The site on this bacterial YgjP-like metallopeptidase domain-containing protein poses a problem of mixed chemistry. Greasy methionine, leucine and isoleucine side chains lie among tyrosines, lysines and an arginine, so a binder has to cover nonpolar surface while finding partners for the polar groups it buries. All structures here are modeled, and every effect on binding is a prediction drawn from them.

The target sequence: MSNKEFKDRVLSWAKIINVNPKEIQIRKMKRKWASCSSNGRLSFNEELLCQSLEFIDYVIVHELLHLRYPTHNKMFKLMLDIYLKEAEKIK

The starting design, an 85-residue helical minibinder: MSEEEVKKLIKKLEEVQVEFLKEKLGVSDEEIEYFKEFIKKIAEEDGFSDEEFNKALLDFYRAYIYSKSKELGEEVLKKLEKVEQ

Structure prediction before any mutation:
């Protein structure tokens, strides 16, 4: 996946989730797939672009949701599951 | 924007999404009430304020619609953008 294709995918998810990242960066990172700065900058590990689409979407949605839900509370986990279609059987 | 104006906007956004759930997805009034109670319980466990709860409920409706159909999720987003303008 090219850098342009990846950034377009992040922006597509951001529109669906209804969040506005200030900046999307792709760079070398160690021991992290992504990070979110306090001012809304998202950085993604360049190695992520070579992973499966399922894992790419997981990392993208996970980081975008932190713009709305800063911690891994129950609401964060619920929304993550719904967007990744783990919630087809919501109880 | 005043507190009253924010409450009116949030209520209108909820009405649009609830109507969409009912008309496009066939969700019943009983199911809508279940969703509200479900999200309220989670919000209470997370320590949300009433404002945070109302915003999370709007997030939930949008996520739920998208989970059933990407096209319907995009359609409801366009309607919500019009309300916010």

Each variant mutates the binder and is compared with the reference, the best design up to that point.

The first variant combines D to Y at position 59, Y to L at 66, K to L at 68 and L to F at 77, and it underperforms badly in silico. No reliable pose emerges, so only the old contacts offer clues. Binder D59 forms a salt bridge with target R68 and a hydrogen bond to target Y69, while binder Y66 rests against the target's W13, I16 and Y83. Losing that charge and that ring could both be costly, but the mutations cannot be judged separately.

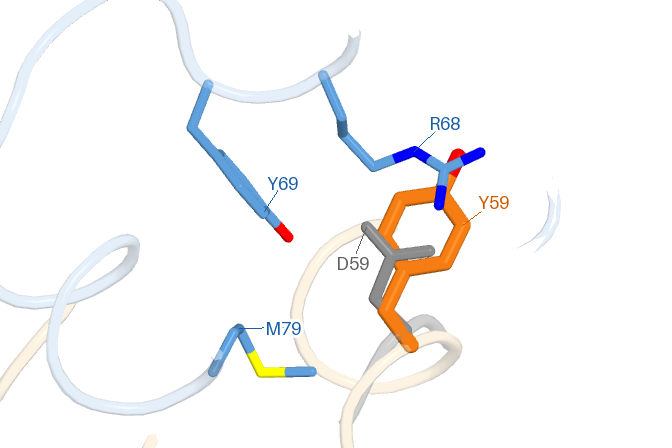
D to Y at position 59 near target R68, Y69 and M79, with the old side chain gray, the new one orange and target residues blue. Only one of the repeated predictions is pictured each time, with dashes for its possible hydrogen bonds; the discussion ignores those that don't recur across predictions.

Pairing I to L at position 42 and A to L at 43 with A to M at 56 and L to F at 77 also underperforms by a wide margin. Again the complex is too uncertain to read. In the reference, binder I42, A56 and, more faintly, A43 all meet target M75, so reshaping or enlarging them together may crowd it.

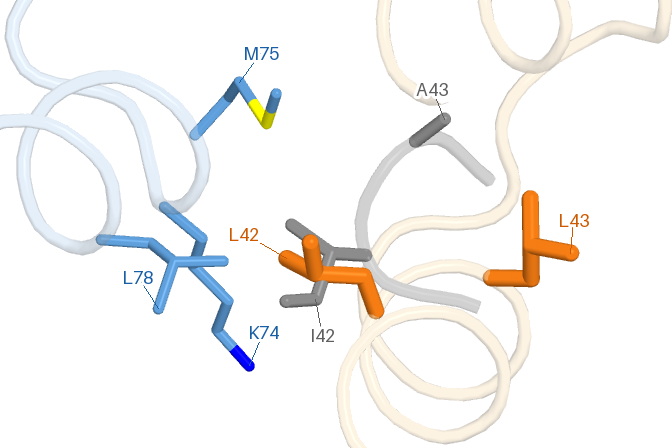
I to L at position 42 and A to L at 43, with target K74, M75 and L78.

E to I at position 51 leaves the computed performance about level. Neither side chain keeps hold of the target, so the added hydrophobic surface has no evident partner.

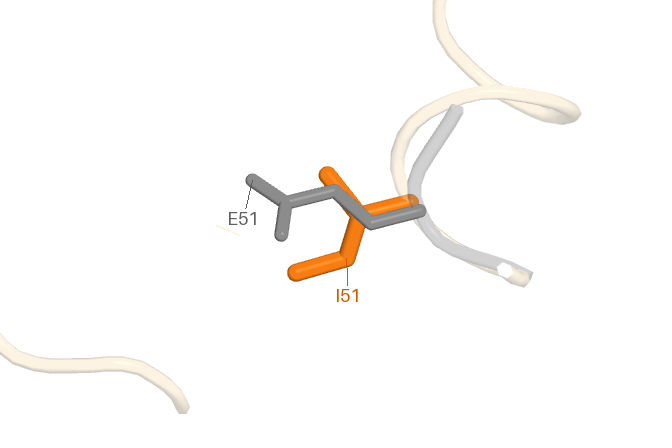
E to I at position 51, with no target residue close enough to draw.

K to R at position 40 makes no real difference in silico. It swaps positive side chains at a spot on helix 2 that does not engage the target.

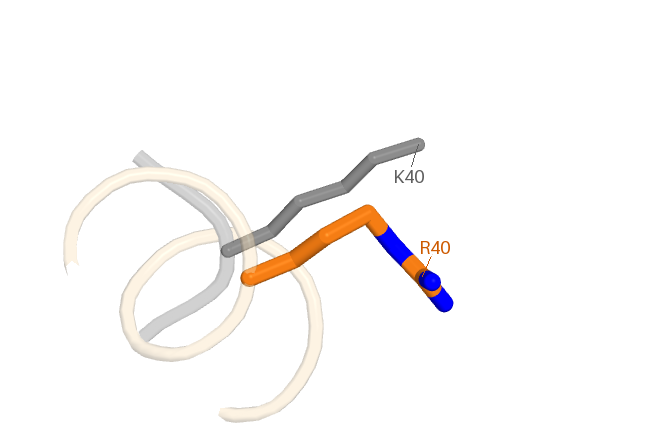
K to R at position 40, with no target residue within drawing range.

With K to E at position 8, E to K at 31, A to S at 56 and S to A at 67, the design outperforms in silico and becomes the reference. Binder S56 stays against target M75 and adds a hydrogen bond to target Y69, which suits a small polar residue at the edge of a greasy patch. Binder A67 only grazes target I82, and positions 8 and 31 make no lasting contact in this model. The new hydrogen bond is a plausible contributor, though the gain belongs to the whole set.

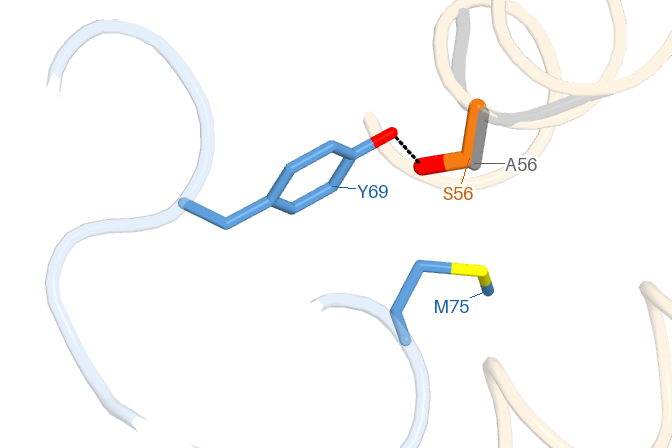
A to S at position 56, beside target Y69 and M75.

The combination of V to P at position 27, I to A at 39, D to E at 46 and F to E at 48 heavily underperforms in silico. Binder D46 had hydrogen-bonded to the backbone of target K74 and M75, whereas the longer E46 bonds to target N73 instead. Binder E48 abandons the ring's contacts with target Y69 and M75, and A39 hardly reaches that methionine. Binder F35 picks up nonpolar contacts, apparently too little compensation.

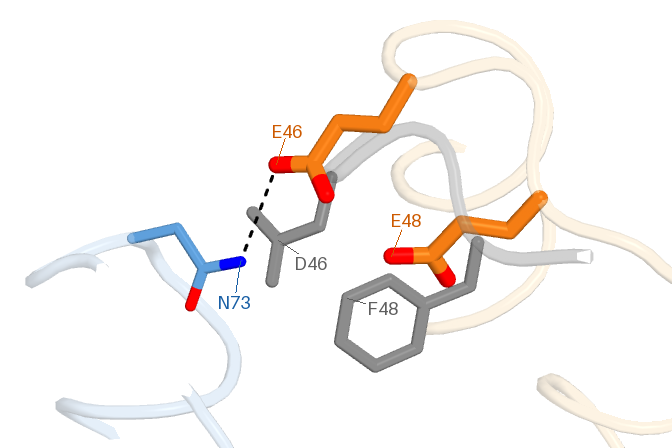
D to E at position 46 and F to E at 48 near target N73, with the old binder laid onto the new pose.

G to H at position 73 outperforms in silico and is carried forward in the new reference. The glycine, on helix 4, made no persistent contact. The histidine leans against target I16 and hydrogen-bonds to its backbone. A ring that offers both a flat face and polar nitrogens can serve both needs, which likely explains the gain.

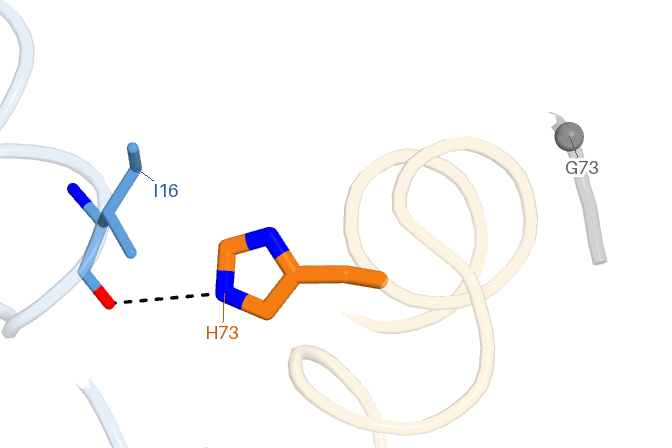
G to H at position 73 beside target I16, with the old binder laid onto the new pose.

A variant carrying F to D at position 38, F to R at 60, R to Q at 62 and Y to F at 66 underperforms severely in silico. It yields no trustworthy pose. Binder F38 and F60 had covered the target's L78, I82 and I90, and placing charges against that nonpolar patch is a likely, though not isolated, cause.

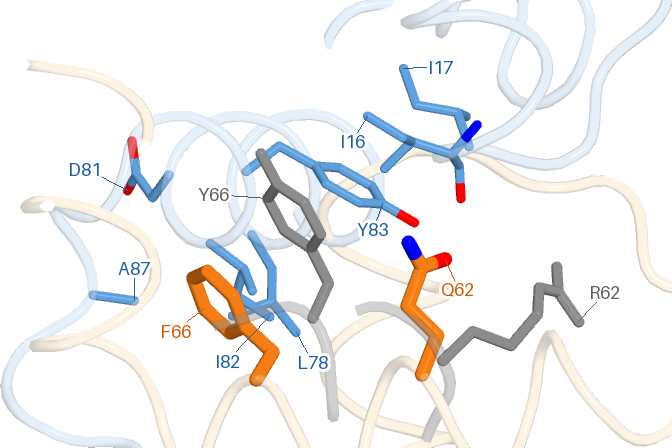
R to Q at position 62 and Y to F at 66, laid onto the earlier design's pose, with target residues including I16, I17, I82 and Y83.

K to I at position 55 sharply underperforms in silico. Neither residue has a stable target contact, so local chemistry does not explain the drop. Elsewhere, binder H73 lets go of target I16, binder K31 loses the reference's hydrogen bond to the backbone of target K91, and binder E71 nears the like-charged target E88, suggesting a shifted pose.

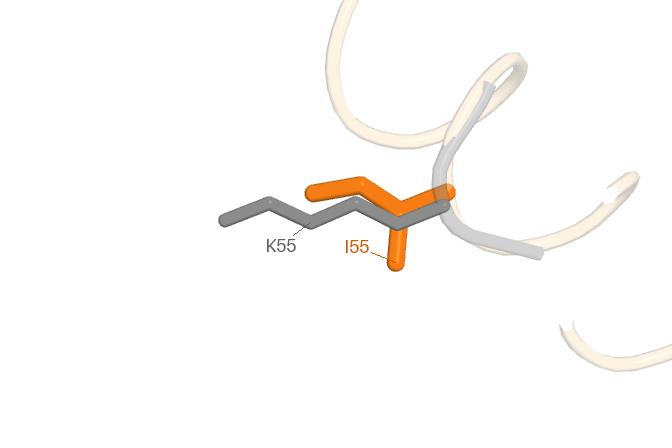
K to I at position 55, with no target residue near enough to show.

Together, F to M at position 35, Y to F at 64, K to L at 68 and L to M at 77 roughly match the reference in silico. Binder F64 trades contact with target I90 for a light touch on I82, and M77 reaches target N18. Positions 35 and 68 give up contacts that were already faint. These peripheral changes seem to be tolerated or to cancel out.

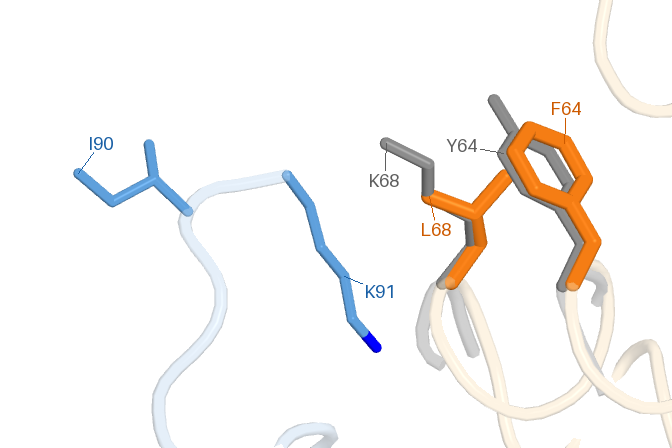
Y to F at position 64 and K to L at 68, with target I90 and K91.

I to N at position 39 underperforms in silico. The isoleucine sat against target M75, while the asparagine only brushes M75 and L78, and the hydrogen bond from binder S56 to target Y69 disappears. An amide is probably a poor cover for this greasy surface, in keeping with the thinner contact of alanine earlier.

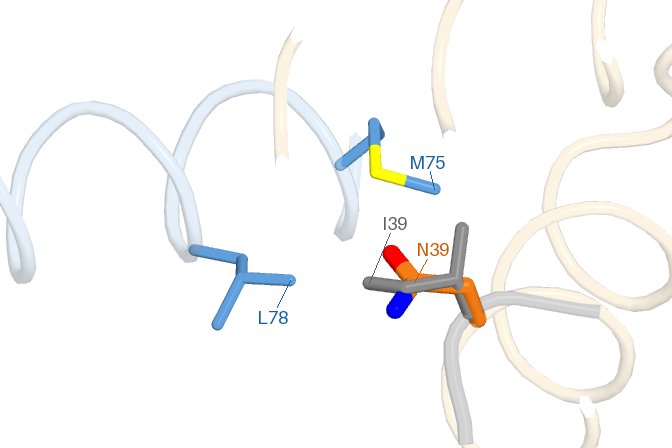
I to N at position 39, near target M75 and L78.

S to D at position 56 also underperforms in silico. Yet the aspartate keeps the hydrogen bond to target Y69 and adds a salt bridge to target R68. Binder D59 already pairs with that arginine, so another carboxylate may bring repulsion and a desolvation cost beside target M75.

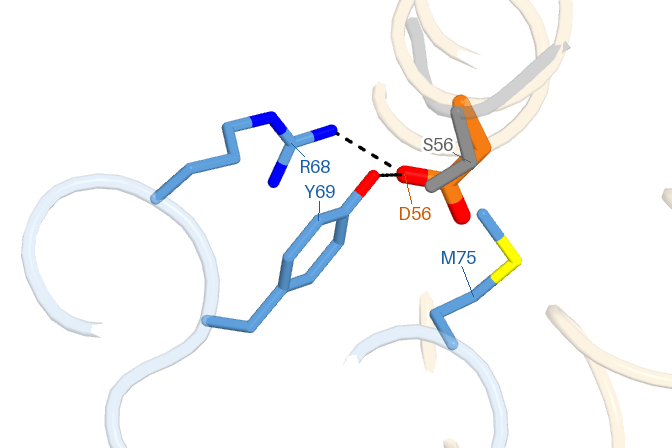
S to D at position 56, with target R68, Y69 and M75.

For F to Y at position 48, the computed result is a near tie. This loop residue's ring still lies against target Y69 and M75, and its new hydroxyl bonds to target N73. Keeping the ring seems to matter more than adding the bond.

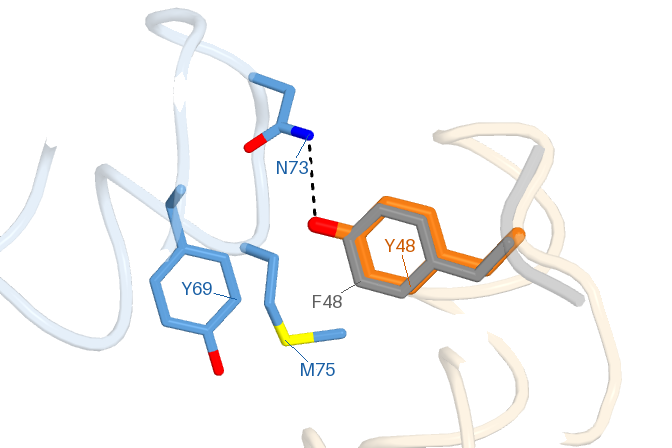
F to Y at position 48, among target Y69, N73 and M75.

Y to F at position 64, now on its own, performs on a par with the reference in silico. Either ring contacts target I90, so the hydroxyl appears dispensable.

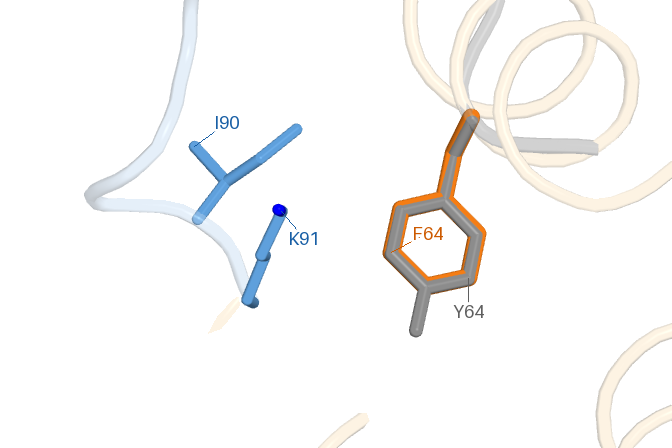
Y to F at position 64, near target I90 and K91.

D to E at position 59 underperforms in silico. The glutamate preserves the salt bridge to target R68 and the hydrogen bond to Y69, and even adds a bond to target Y83. The contacts do not readily explain the loss, though a longer, more flexible side chain may cost more to hold in place.

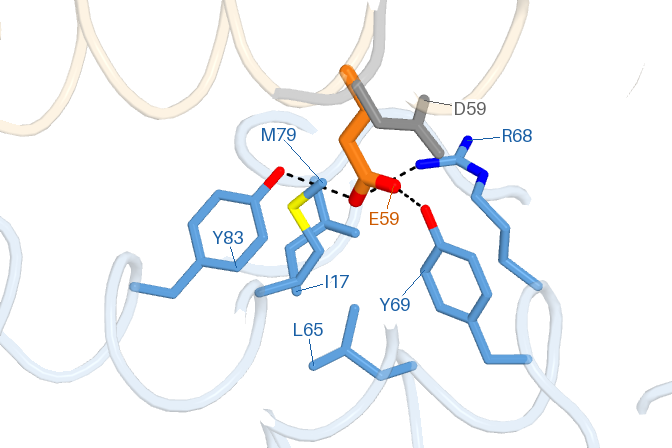
D to E at position 59, with target residues including R68, Y69, M79 and Y83.

Combining G to Q at position 26, I to F at 42, D to E at 46 and Y to F at 66 produces a design that greatly underperforms in silico. Binder F42 and F66 keep their predecessors' target neighbors, but E46 again lacks the bonds to the backbone of target K74 and M75. That recurring loss points to aspartate's shorter reach as important, although position 46 never changes alone.

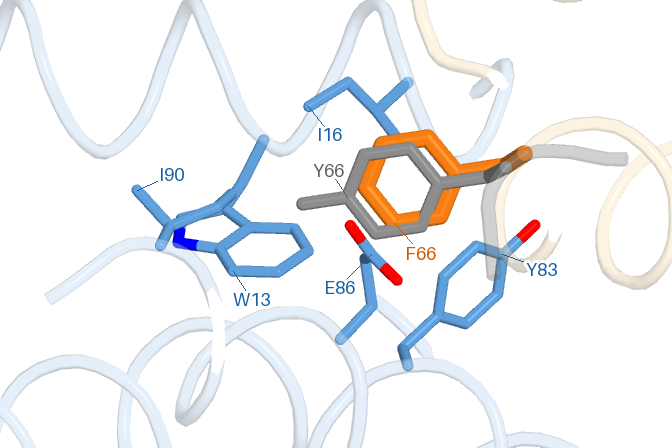
Y to F at position 66, with target W13, I16, Y83, E86 and I90.

D to G at position 59, F to W at 60, A to F at 63 and A to V at 67 jointly underperform by a large margin in silico. The model settles on no dependable pose. Glycine cannot form the salt bridge to target R68, and the bulkier residues may overfill the space where helix 3 meets target I82 and Y83.

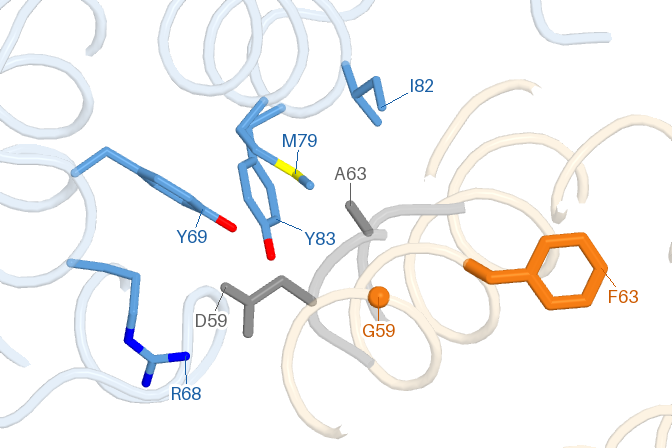
A to F at position 63 and D to G at 59, laid onto the earlier design's pose, with target R68, Y69, M79, I82 and Y83.

The best design overall carries K to E at position 8, E to K at 31, A to S at 56, S to A at 67 and G to H at 73. It far outperforms the starting design in silico, and its interface is predicted with confidence.

The final sequence: MSEEEVKELIKKLEEVQVEFLKEKLGVSDEKIEYFKEFIKKIAEEDGFSDEEFNKSLLDFYRAYIYAKSKELHEEVLKKLEKVEQ

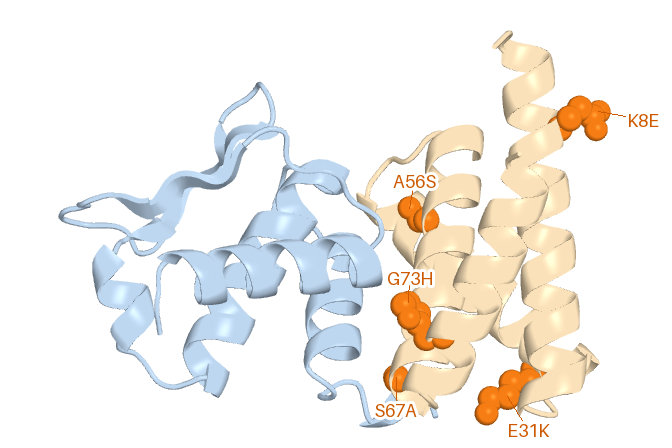
The final complex, with the target pale blue, the binder pale orange and side chains that differ from the start as orange spheres.

The predictions favor a close-fitting nonpolar cover with precisely placed polar groups. Binder I39, I42 and an aromatic ring at 48 surround target M75, while binder F38 and F60 cover the target's L78, I82 and I90. Binder A63 fits against target I82 and Y83, and binder Y66 meets target W13, I16 and Y83. Several of these change only in groups or not at all, so their individual weight is uncertain.

Among polar residues, the models favor aspartate at 59 for target R68 and Y69, a small neutral serine at 56 for Y69, histidine at 73 for I16 and, more tentatively, aspartate at 46 for the backbone of K74 and M75. They argue against lengthening those aspartates, adding an acid at 56, placing polar or charged groups on the greasy patches, and adding bulk at several snug positions at once. Lysine at 55 is also worth keeping, even without a direct contact.